A methionine sits in a loop of the target, a cupin domain-containing protein from Pantoea, offering a flexible, nonpolar side chain among largely polar neighbors. The site around it includes an arginine, a histidine and several glutamates, and the binder facing it is a nanobody of 122 residues. Nothing here has been tested in an assay: all structures and effects on binding are a model's predictions.

The target sequence is: MKPVLFTAQQQQDLSPWEPIASPLSEPCSMHRAAETEIAQYPGTSMGIWDCTPGIWRRGLMQREYCYFLSGHCFFTPDGGETLEIKAGDSIFFPQQTHGTWDVRETVRKAFFIMGDQPV

The starting nanobody is: QVQLQESGGGSVQAGGSLKLSCAASGRTFSRLSIGWFRQAPGQDREFVATILSNGGTYYADSVKGRFTISRDNAKNTGYLQMNSLKPEDTAVYYCAAVSGNSSKLASDYKYWGQGTQVTVSS

The predicted pose of the binder on its target:
Amino acid sequence: MKPVLFTAQQQQDLSPWEPIASPLSEPCSMHRAAETEIAQYPGTSMGIWDCTPGIWRRGLMQREYCYFLSGHCFFTPDGGETLEIKAGDSIFFPQQTHGTWDVRETVRKAFFIMGDQPV
Amino acid sequence: QVQLQESGGGSVQAGGSLKLSCAASGRTFSRLSIGWFRQAPGQDREFVATILSNGGTYYADSVKGRFTISRDNAKNTGYLQMNSLKPEDTAVYYCAAVSGNSSKLASDYKYWGQGTQVTVSS
């Protein structure tokens, strides 16, 4: 197995902006991503994700590490305390985390999604 | 923007097999996570399986080991292979999709098919 490089140029190949699926506010947050799979570990990927301001609900199926490059948001896990997230912060999401995002300034995060089962 | 159409439903006897297909049209299929949900009469829609855009697969406990979700990005089609079917599997099966990762929650999926009936008799 070999290292997988995700270059700065690959990170610029972002998907088109799309509306968030479960918005709670208007205007609806828009999001986009550039993502590369880690073929040796199925279900494992890394990427860059952008999201514009808005309030919305999301479930996260997989364990995920995020480093926020820019922006300002809050995440409130269901039944938990609100977390404020600023540029330079990192957060780890356990698998099957459900909660509410409140994006105040457009965010960009680098993410690493961990698959649950080895090949 | 994305339209989903299920096919492959029908009637089989217990122990039989069916393969459902979910054909997608519109935007880039490879960026979609595909989910299958089912709904029996008088019940809430229930998560069955998902195949994420990154290739990860997840199953409800009630179908694990019997059902296999897969996708063919070249054909813009997701599949649900259903083996060892039981009468309890009788339901309308819905294909669903969302850009990026998905979850076991129906509310996280943006695009939905019209459903296909699966009936398993004793």

Residues are numbered sequentially along each chain, not by an antibody scheme. At the start, the binder's CDR2 loop meets target Glu37, Gly43, Ser45, Met61, Gln62 and Asp116. CDR3 lies along target Arg58, Gly59, Met61 and His98 and reaches the loop around Ala21, while CDR1 touches target Ser15. Each variant is made from the best design so far, called the working design, and compared with it.

The variant carrying L52P and S103G is predicted to bind more weakly than the starting nanobody. Binder Leu52 originally rests against target Gln62, and binder Ser103 against target Gly59, but the variant cannot be placed reliably on the target. Proline restricts a backbone and glycine loosens it, so either could disturb its loop. The starting nanobody remains the working design.

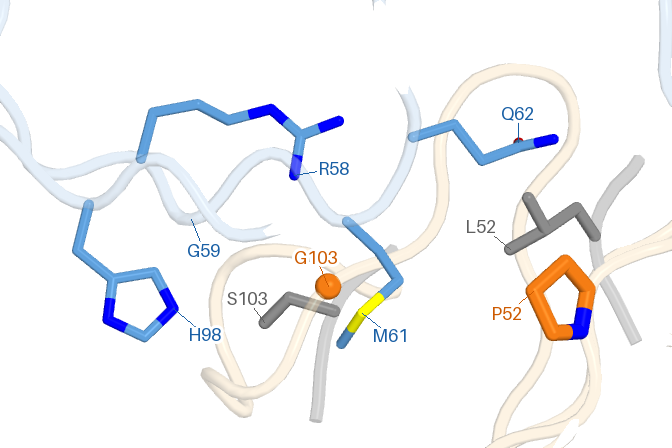
L52P and S103G are shown near target Gly59, Met61 and Gln62, with old side chains gray, new ones orange and target residues blue. Throughout, dashed lines are the polar contacts of just the one model drawn; only those that persist from model to model count as bonds in the text.

With R31I and S103G, the predicted affinity rises sharply. Binder residue 31 moves from target Ser15 to Glu37, and the new Gly103 only grazes target Gly59, Met61 and His98. The nanobody shifts: its Asn101 gains a hydrogen bond to the target Met61 backbone, its Tyr58 meets target Gln96, and its Asn54 trades target Gly43 for Pro42. Losing a side chain may let CDR3 settle better, although the two changes cannot be credited separately. Both enter the working design, and proline now seems the likelier cause of the previous loss.

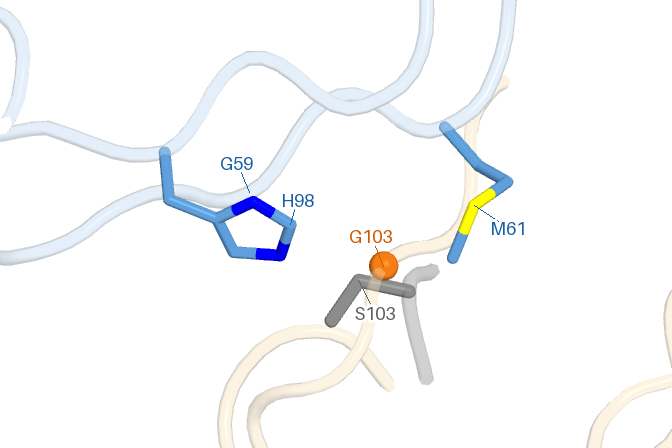
S103G is shown beside target Gly59, Met61 and His98.

Calculations indicate that L52F with G103E strongly disfavors complex formation. In the working design, Leu52 lies against target Met61 and Gln62, and Gly103 sits close to the target surface. The variant has no dependable modelled arrangement, so crowding by the ring or the charged glutamate is only a possible explanation. Neither change is kept.

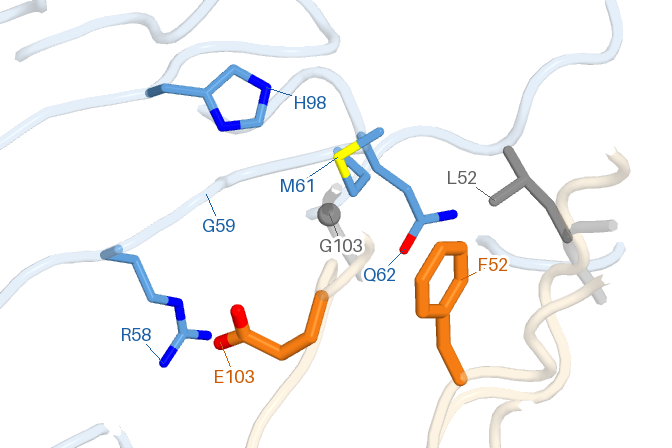
G103E and L52F appear with target Gly59, Met61, Gln62 and His98.

Applying F29Y and K104D yields a binder predicted to be tighter. Binder Tyr29 rests on target Pro16, where phenylalanine had no lasting contact. Binder Asp104 keeps the lysine's packing against target Met61 and His98 and gives up its hydrogen bond to target Gln96, while bonding to His98 through the side chain instead of the backbone. The nanobody shifts again, returning its Asn54 to target Gly43 and drawing its Ile31 off target Glu37. An aromatic ring against proline and a short acceptor beside histidine are both plausible gains, and both changes are carried forward.

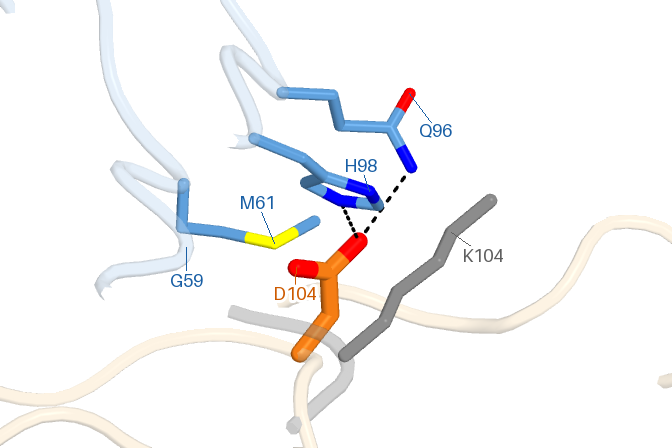
K104D is shown among target Gly59, Met61, Gln96 and His98.

Y58G and K110A leave the binder's modelled hold on the target tighter. Binder Tyr58 had touched target Met61, Gln62 and Asp116, with a hydrogen bond to Gln62, whereas glycine merely brushes Met61. However, Phe47 of the nanobody framework now packs against that methionine. Binder Ala110 keeps the lysine's contact with target Ala21. Trimming the large side chains may allow a better nonpolar fit, and the pair joins the working design.

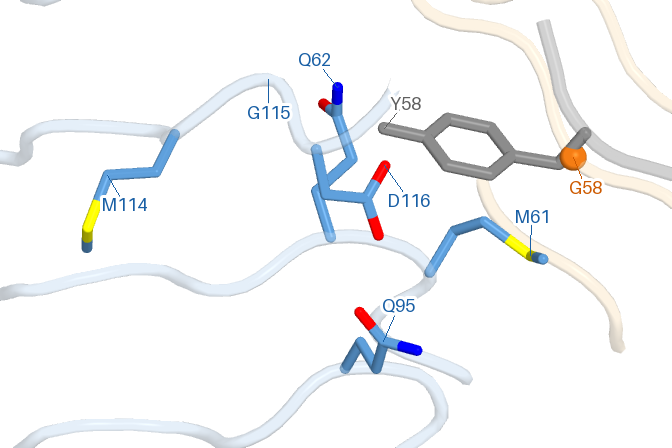
Y58G is shown with target Met61, Gln62 and Asp116.

The variant with N54P and L105W is expected to bind far more weakly than the working design. Binder Asn54 normally hydrogen-bonds to target Ser45, Gln62 and the Gly43 backbone, while binder Leu105 fits against target Arg58, Gly59 and His98. Proline cannot reproduce those bonds and tryptophan may be too large, but no trustworthy complex emerges to distinguish these causes. The pair is dropped.

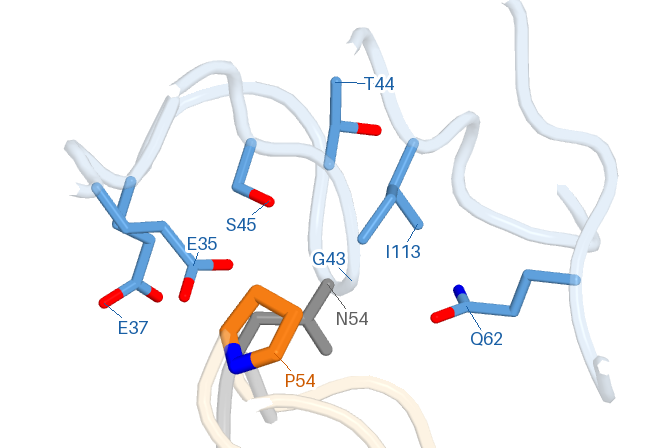
N54P appears near target Gly43, Ser45 and Gln62.

With N54L and Y109E, the computed affinity falls steeply. Leucine is about the size of asparagine but lacks the amide that bonds to target Gly43, Ser45 and Gln62. Binder Tyr109 only skims target Ala21 and Ser22, though it might support the shape of CDR3. The binding geometry is again uncertain, so these reasons remain inferences, and the working design stands.

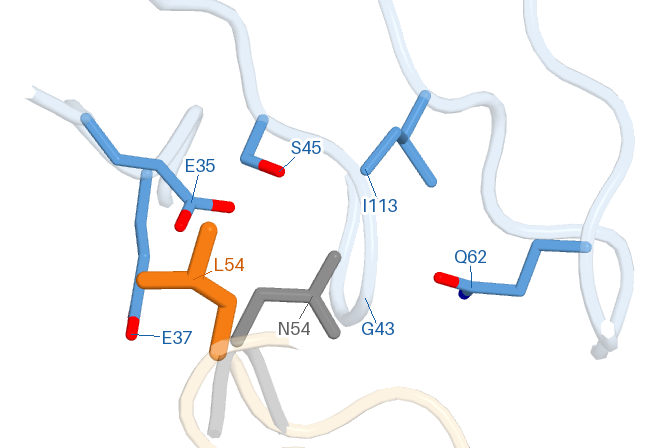
N54L, laid onto the earlier design's pose, is shown by target Gly43, Ser45 and Gln62.

According to the calculations, S53L with G55E disfavors complex formation. Binder Leu53, like the serine before it, makes only glancing contact. Binder Glu55 replaces a glycine near target Gly43 and brings a negative charge close to target Glu37, making repulsion a likely cost. Binder Leu52 also loses target Met61, and the variant is set aside.

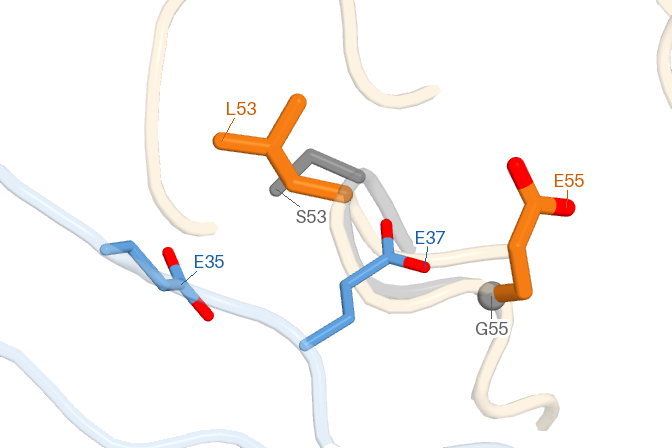
G55E and S53L are shown facing target Glu35 and Glu37.

Introducing S53R and N54D yields a looser binder in the prediction. Binder Arg53 forms salt bridges with target Glu35 and Glu37 and a hydrogen bond to Ser45. Binder Asp54, however, abandons the asparagine's partners for target Pro42, Asp116 and Gln117. As the nanobody shifts, CDR1 finds new contacts, but binder Tyr29, Phe47 and Ser102 lose theirs with target Pro16, Met61 and Arg58, respectively. The new charge pairs apparently fail to repay the rearrangement, and neither change is retained.

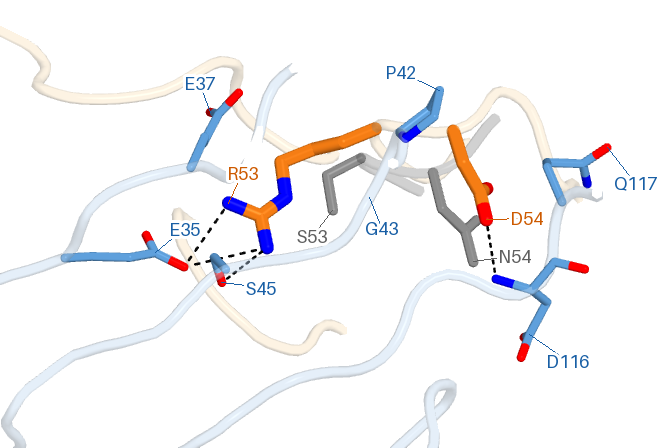
N54D and S53R, with the old binder laid onto the new pose, appear near target Glu35, Glu37, Pro42 and Asp116.

L52K and L105F leave the predicted hold much looser. Binder Lys52 still reaches target Gln62 but loses Met61, a more natural partner for leucine. Binder Phe105 keeps the leucine's contacts and adds target Arg57, yet binder Ser107 loses its hydrogen bond to target Ser22 and binder Ala110 leaves target Ala21. The ring may displace the neighboring stretch of CDR3. Both changes are discarded.

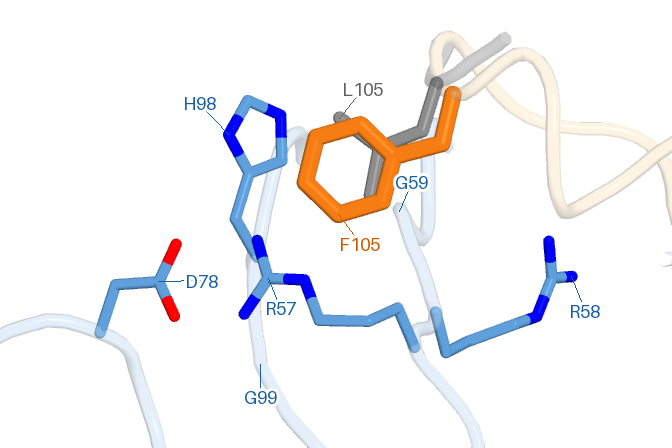
L105F is shown against target Arg57, Arg58, Gly59 and His98.

Combining L105F with Y109W gives a variant predicted to bind far more weakly. Binder Phe105 again adds target Arg57, while binder Trp109 scarcely reaches target Ala21. A backbone hydrogen bond appears between binder Asp104 and target Gly59, but binder Leu52 and Ala110 lose target Met61 and Ala21, respectively. Extra bulk seems to buy local contact at the expense of fit elsewhere, and the working design is unchanged.

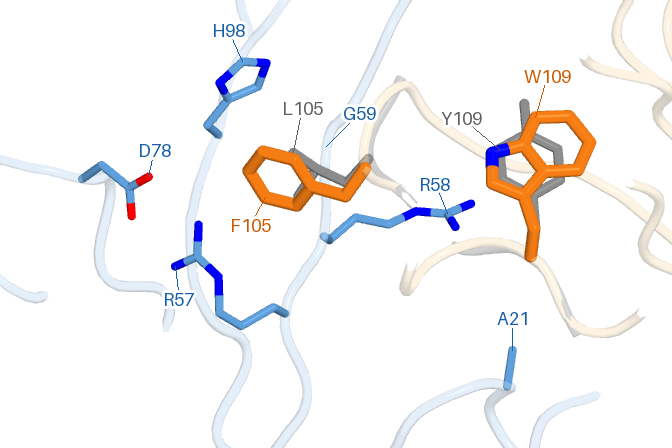
L105F and Y109W appear with target Ala21, Arg57, Arg58 and His98.

With L105F and A110L, the expected affinity drops greatly. Binder Leu110 preserves the contact with target Ala21, and binder Phe105 and Asp104 make the same additions as in the preceding variant. Binder Leu52 again leaves target Met61, and binder Ser107 loses its bond to target Ser22. The pair is rejected, and suspicion grows around the shared phenylalanine.

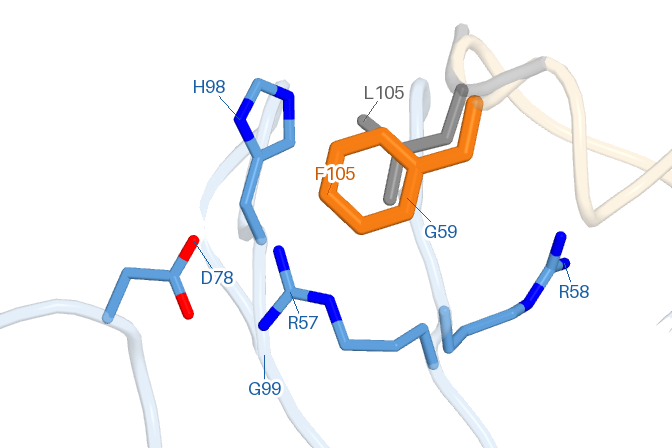
L105F is drawn beside target Arg57, Arg58, Gly59 and His98.

Calculations indicate that L52F with S99T is roughly neutral toward complex formation. Binder Phe52 covers target Met61 and Gln62 as leucine does, and binder Thr99 makes fuller contact with target Glu18. Binder Ser53 gains a hydrogen bond to target Glu35, while binder Asn54 loses its bond to target Gln62. With no net advantage, the working design stays. The apparent tolerance for Phe52 points to G103E as the earlier liability, although the surrounding sequence now differs.

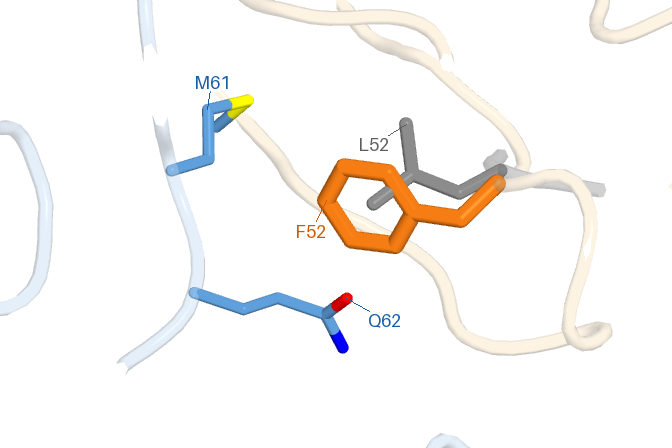
L52F is shown next to target Met61 and Gln62.

D104Y and S107H, applied together, yield a much looser predicted binder. Binder Tyr104 spreads across target Gly59, Leu60, Met61, Gln96 and His98 with added hydrogen bonds. Binder His107 keeps the backbone bond to target Ser22 and packs against it and target Arg57. Binder Leu105 does lose target His98, but the contacts do not explain so large a decline. Neither change is adopted.

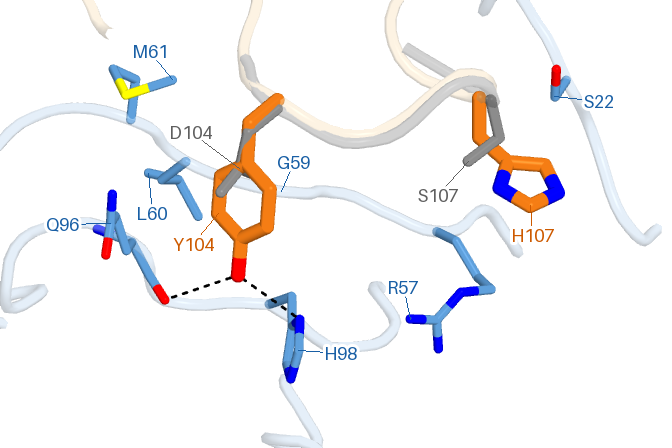
D104Y and S107H appear among target Ser22, Arg57, Met61, Gln96 and His98.

Y29I and L105F leave the computed hold far looser. Binder Ile29 fails to maintain the tyrosine's contact with target Pro16. Binder Phe105 reaches target Arg57, accompanied once more by the backbone bond to target Gly59 and the separation of binder Leu52 from target Met61. Either change could contribute, and both are left behind.

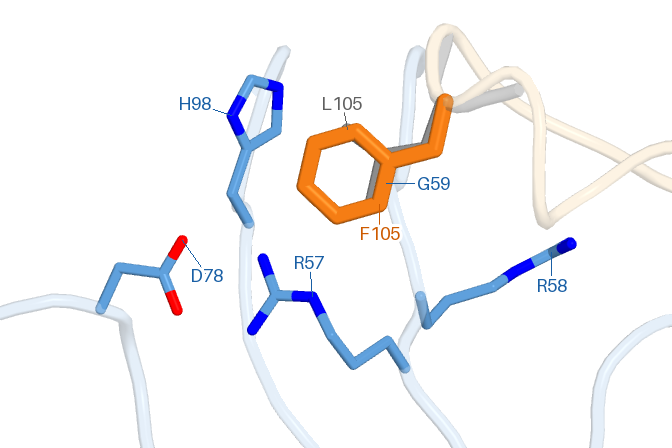
L105F is shown with target Arg57, Arg58, Gly59, Asp78 and His98.

The variant bearing T28P and S102D is predicted to bind much more weakly. Binder residue 28 has no persistent target contact in either form, though proline could alter CDR1. Binder Asp102 replaces the serine's backbone hydrogen bond to target Arg58 with a salt bridge, while binder Asp108 loses its own bridge to that arginine. Although binder Asn101 gains contact with target Ile113, the charge pairing has merely changed hands. The working design is retained.

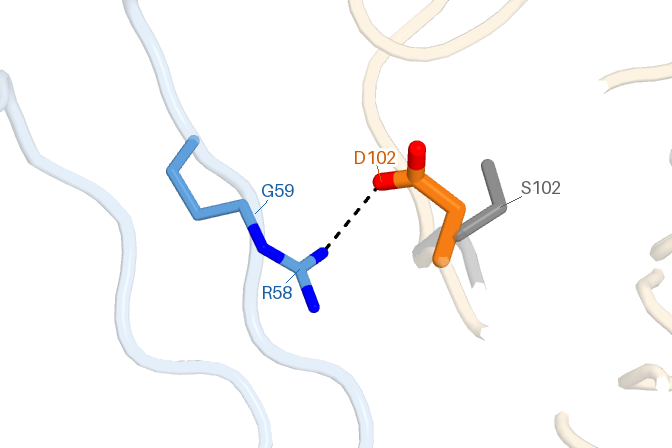
S102D is shown beside target Arg58 and Gly59.

With S102D and D104G, the modelled affinity falls sharply. Binder Asp102 again exchanges the backbone bond for a salt bridge to target Arg58, but this time binder Asp108 keeps its bridge and also packs against the arginine. Binder Gly104 bonds to the target Gly59 backbone while surrendering the aspartate's contacts with target Met61 and His98. A displaced salt bridge therefore cannot explain both Asp102 variants, whereas the lost backbone bond could. These changes are not kept.

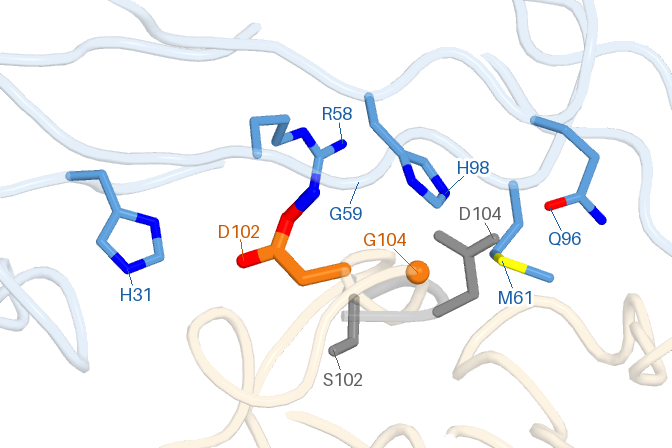
D104G and S102D appear with target Arg58, Gly59, Met61 and His98.

The best design overall carries F29Y, R31I, Y58G, S103G, K104D and K110A. It is predicted to bind far more strongly than the starting nanobody, and its interface is modelled with confidence.

Its sequence is: QVQLQESGGGSVQAGGSLKLSCAASGRTYSILSIGWFRQAPGQDREFVATILSNGGTGYADSVKGRFTISRDNAKNTGYLQMNSLKPEDTAVYYCAAVSGNSGDLASDYAYWGQGTQVTVSS

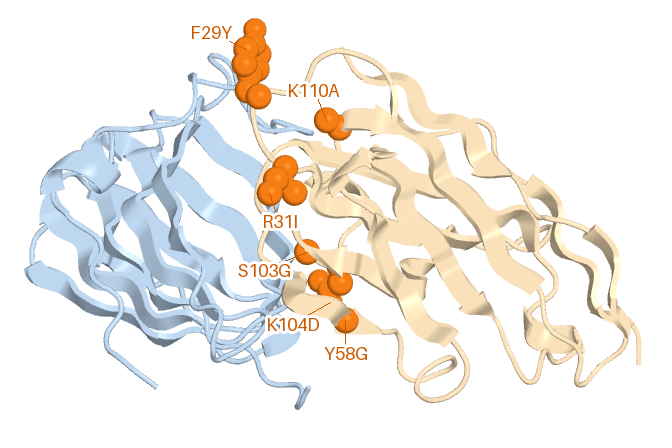
The final complex is shown with the target pale blue, the binder pale orange and the side chains that differ from the start as orange spheres.

The predictions favor a binder that surrounds target Met61, here using Phe47, Thr50, a nonpolar residue at 52 and Asp104, which also hydrogen-bonds to target His98. In CDR2, they favor an asparagine at 54 to link target Gly43, Ser45 and Gln62. Target Arg58 is best met by the binder's Ser102 backbone, Leu105 side chain and Asp108 charge. Toward the edges, binder Tyr29 covers target Pro16, while the binder's Ser107 backbone and small Ala110 engage target Ser22 and Ala21. Glycines at binder positions 58 and 103 and isoleucine at 31 belong to favored pairs, so their individual contributions remain unknown.

The predictions disfavor variants with an aromatic ring at binder position 105, a replacement for Asn54 or Asp104, proline or lysine at 52, or an added acid at 55, 102 or 103, though each was examined alongside another change. Extra contacts and new salt bridges often accompany weaker predicted binding. What this target appears to want is a close fit of modest side chains around its Met61, with the neighboring hydrogen bonds intact.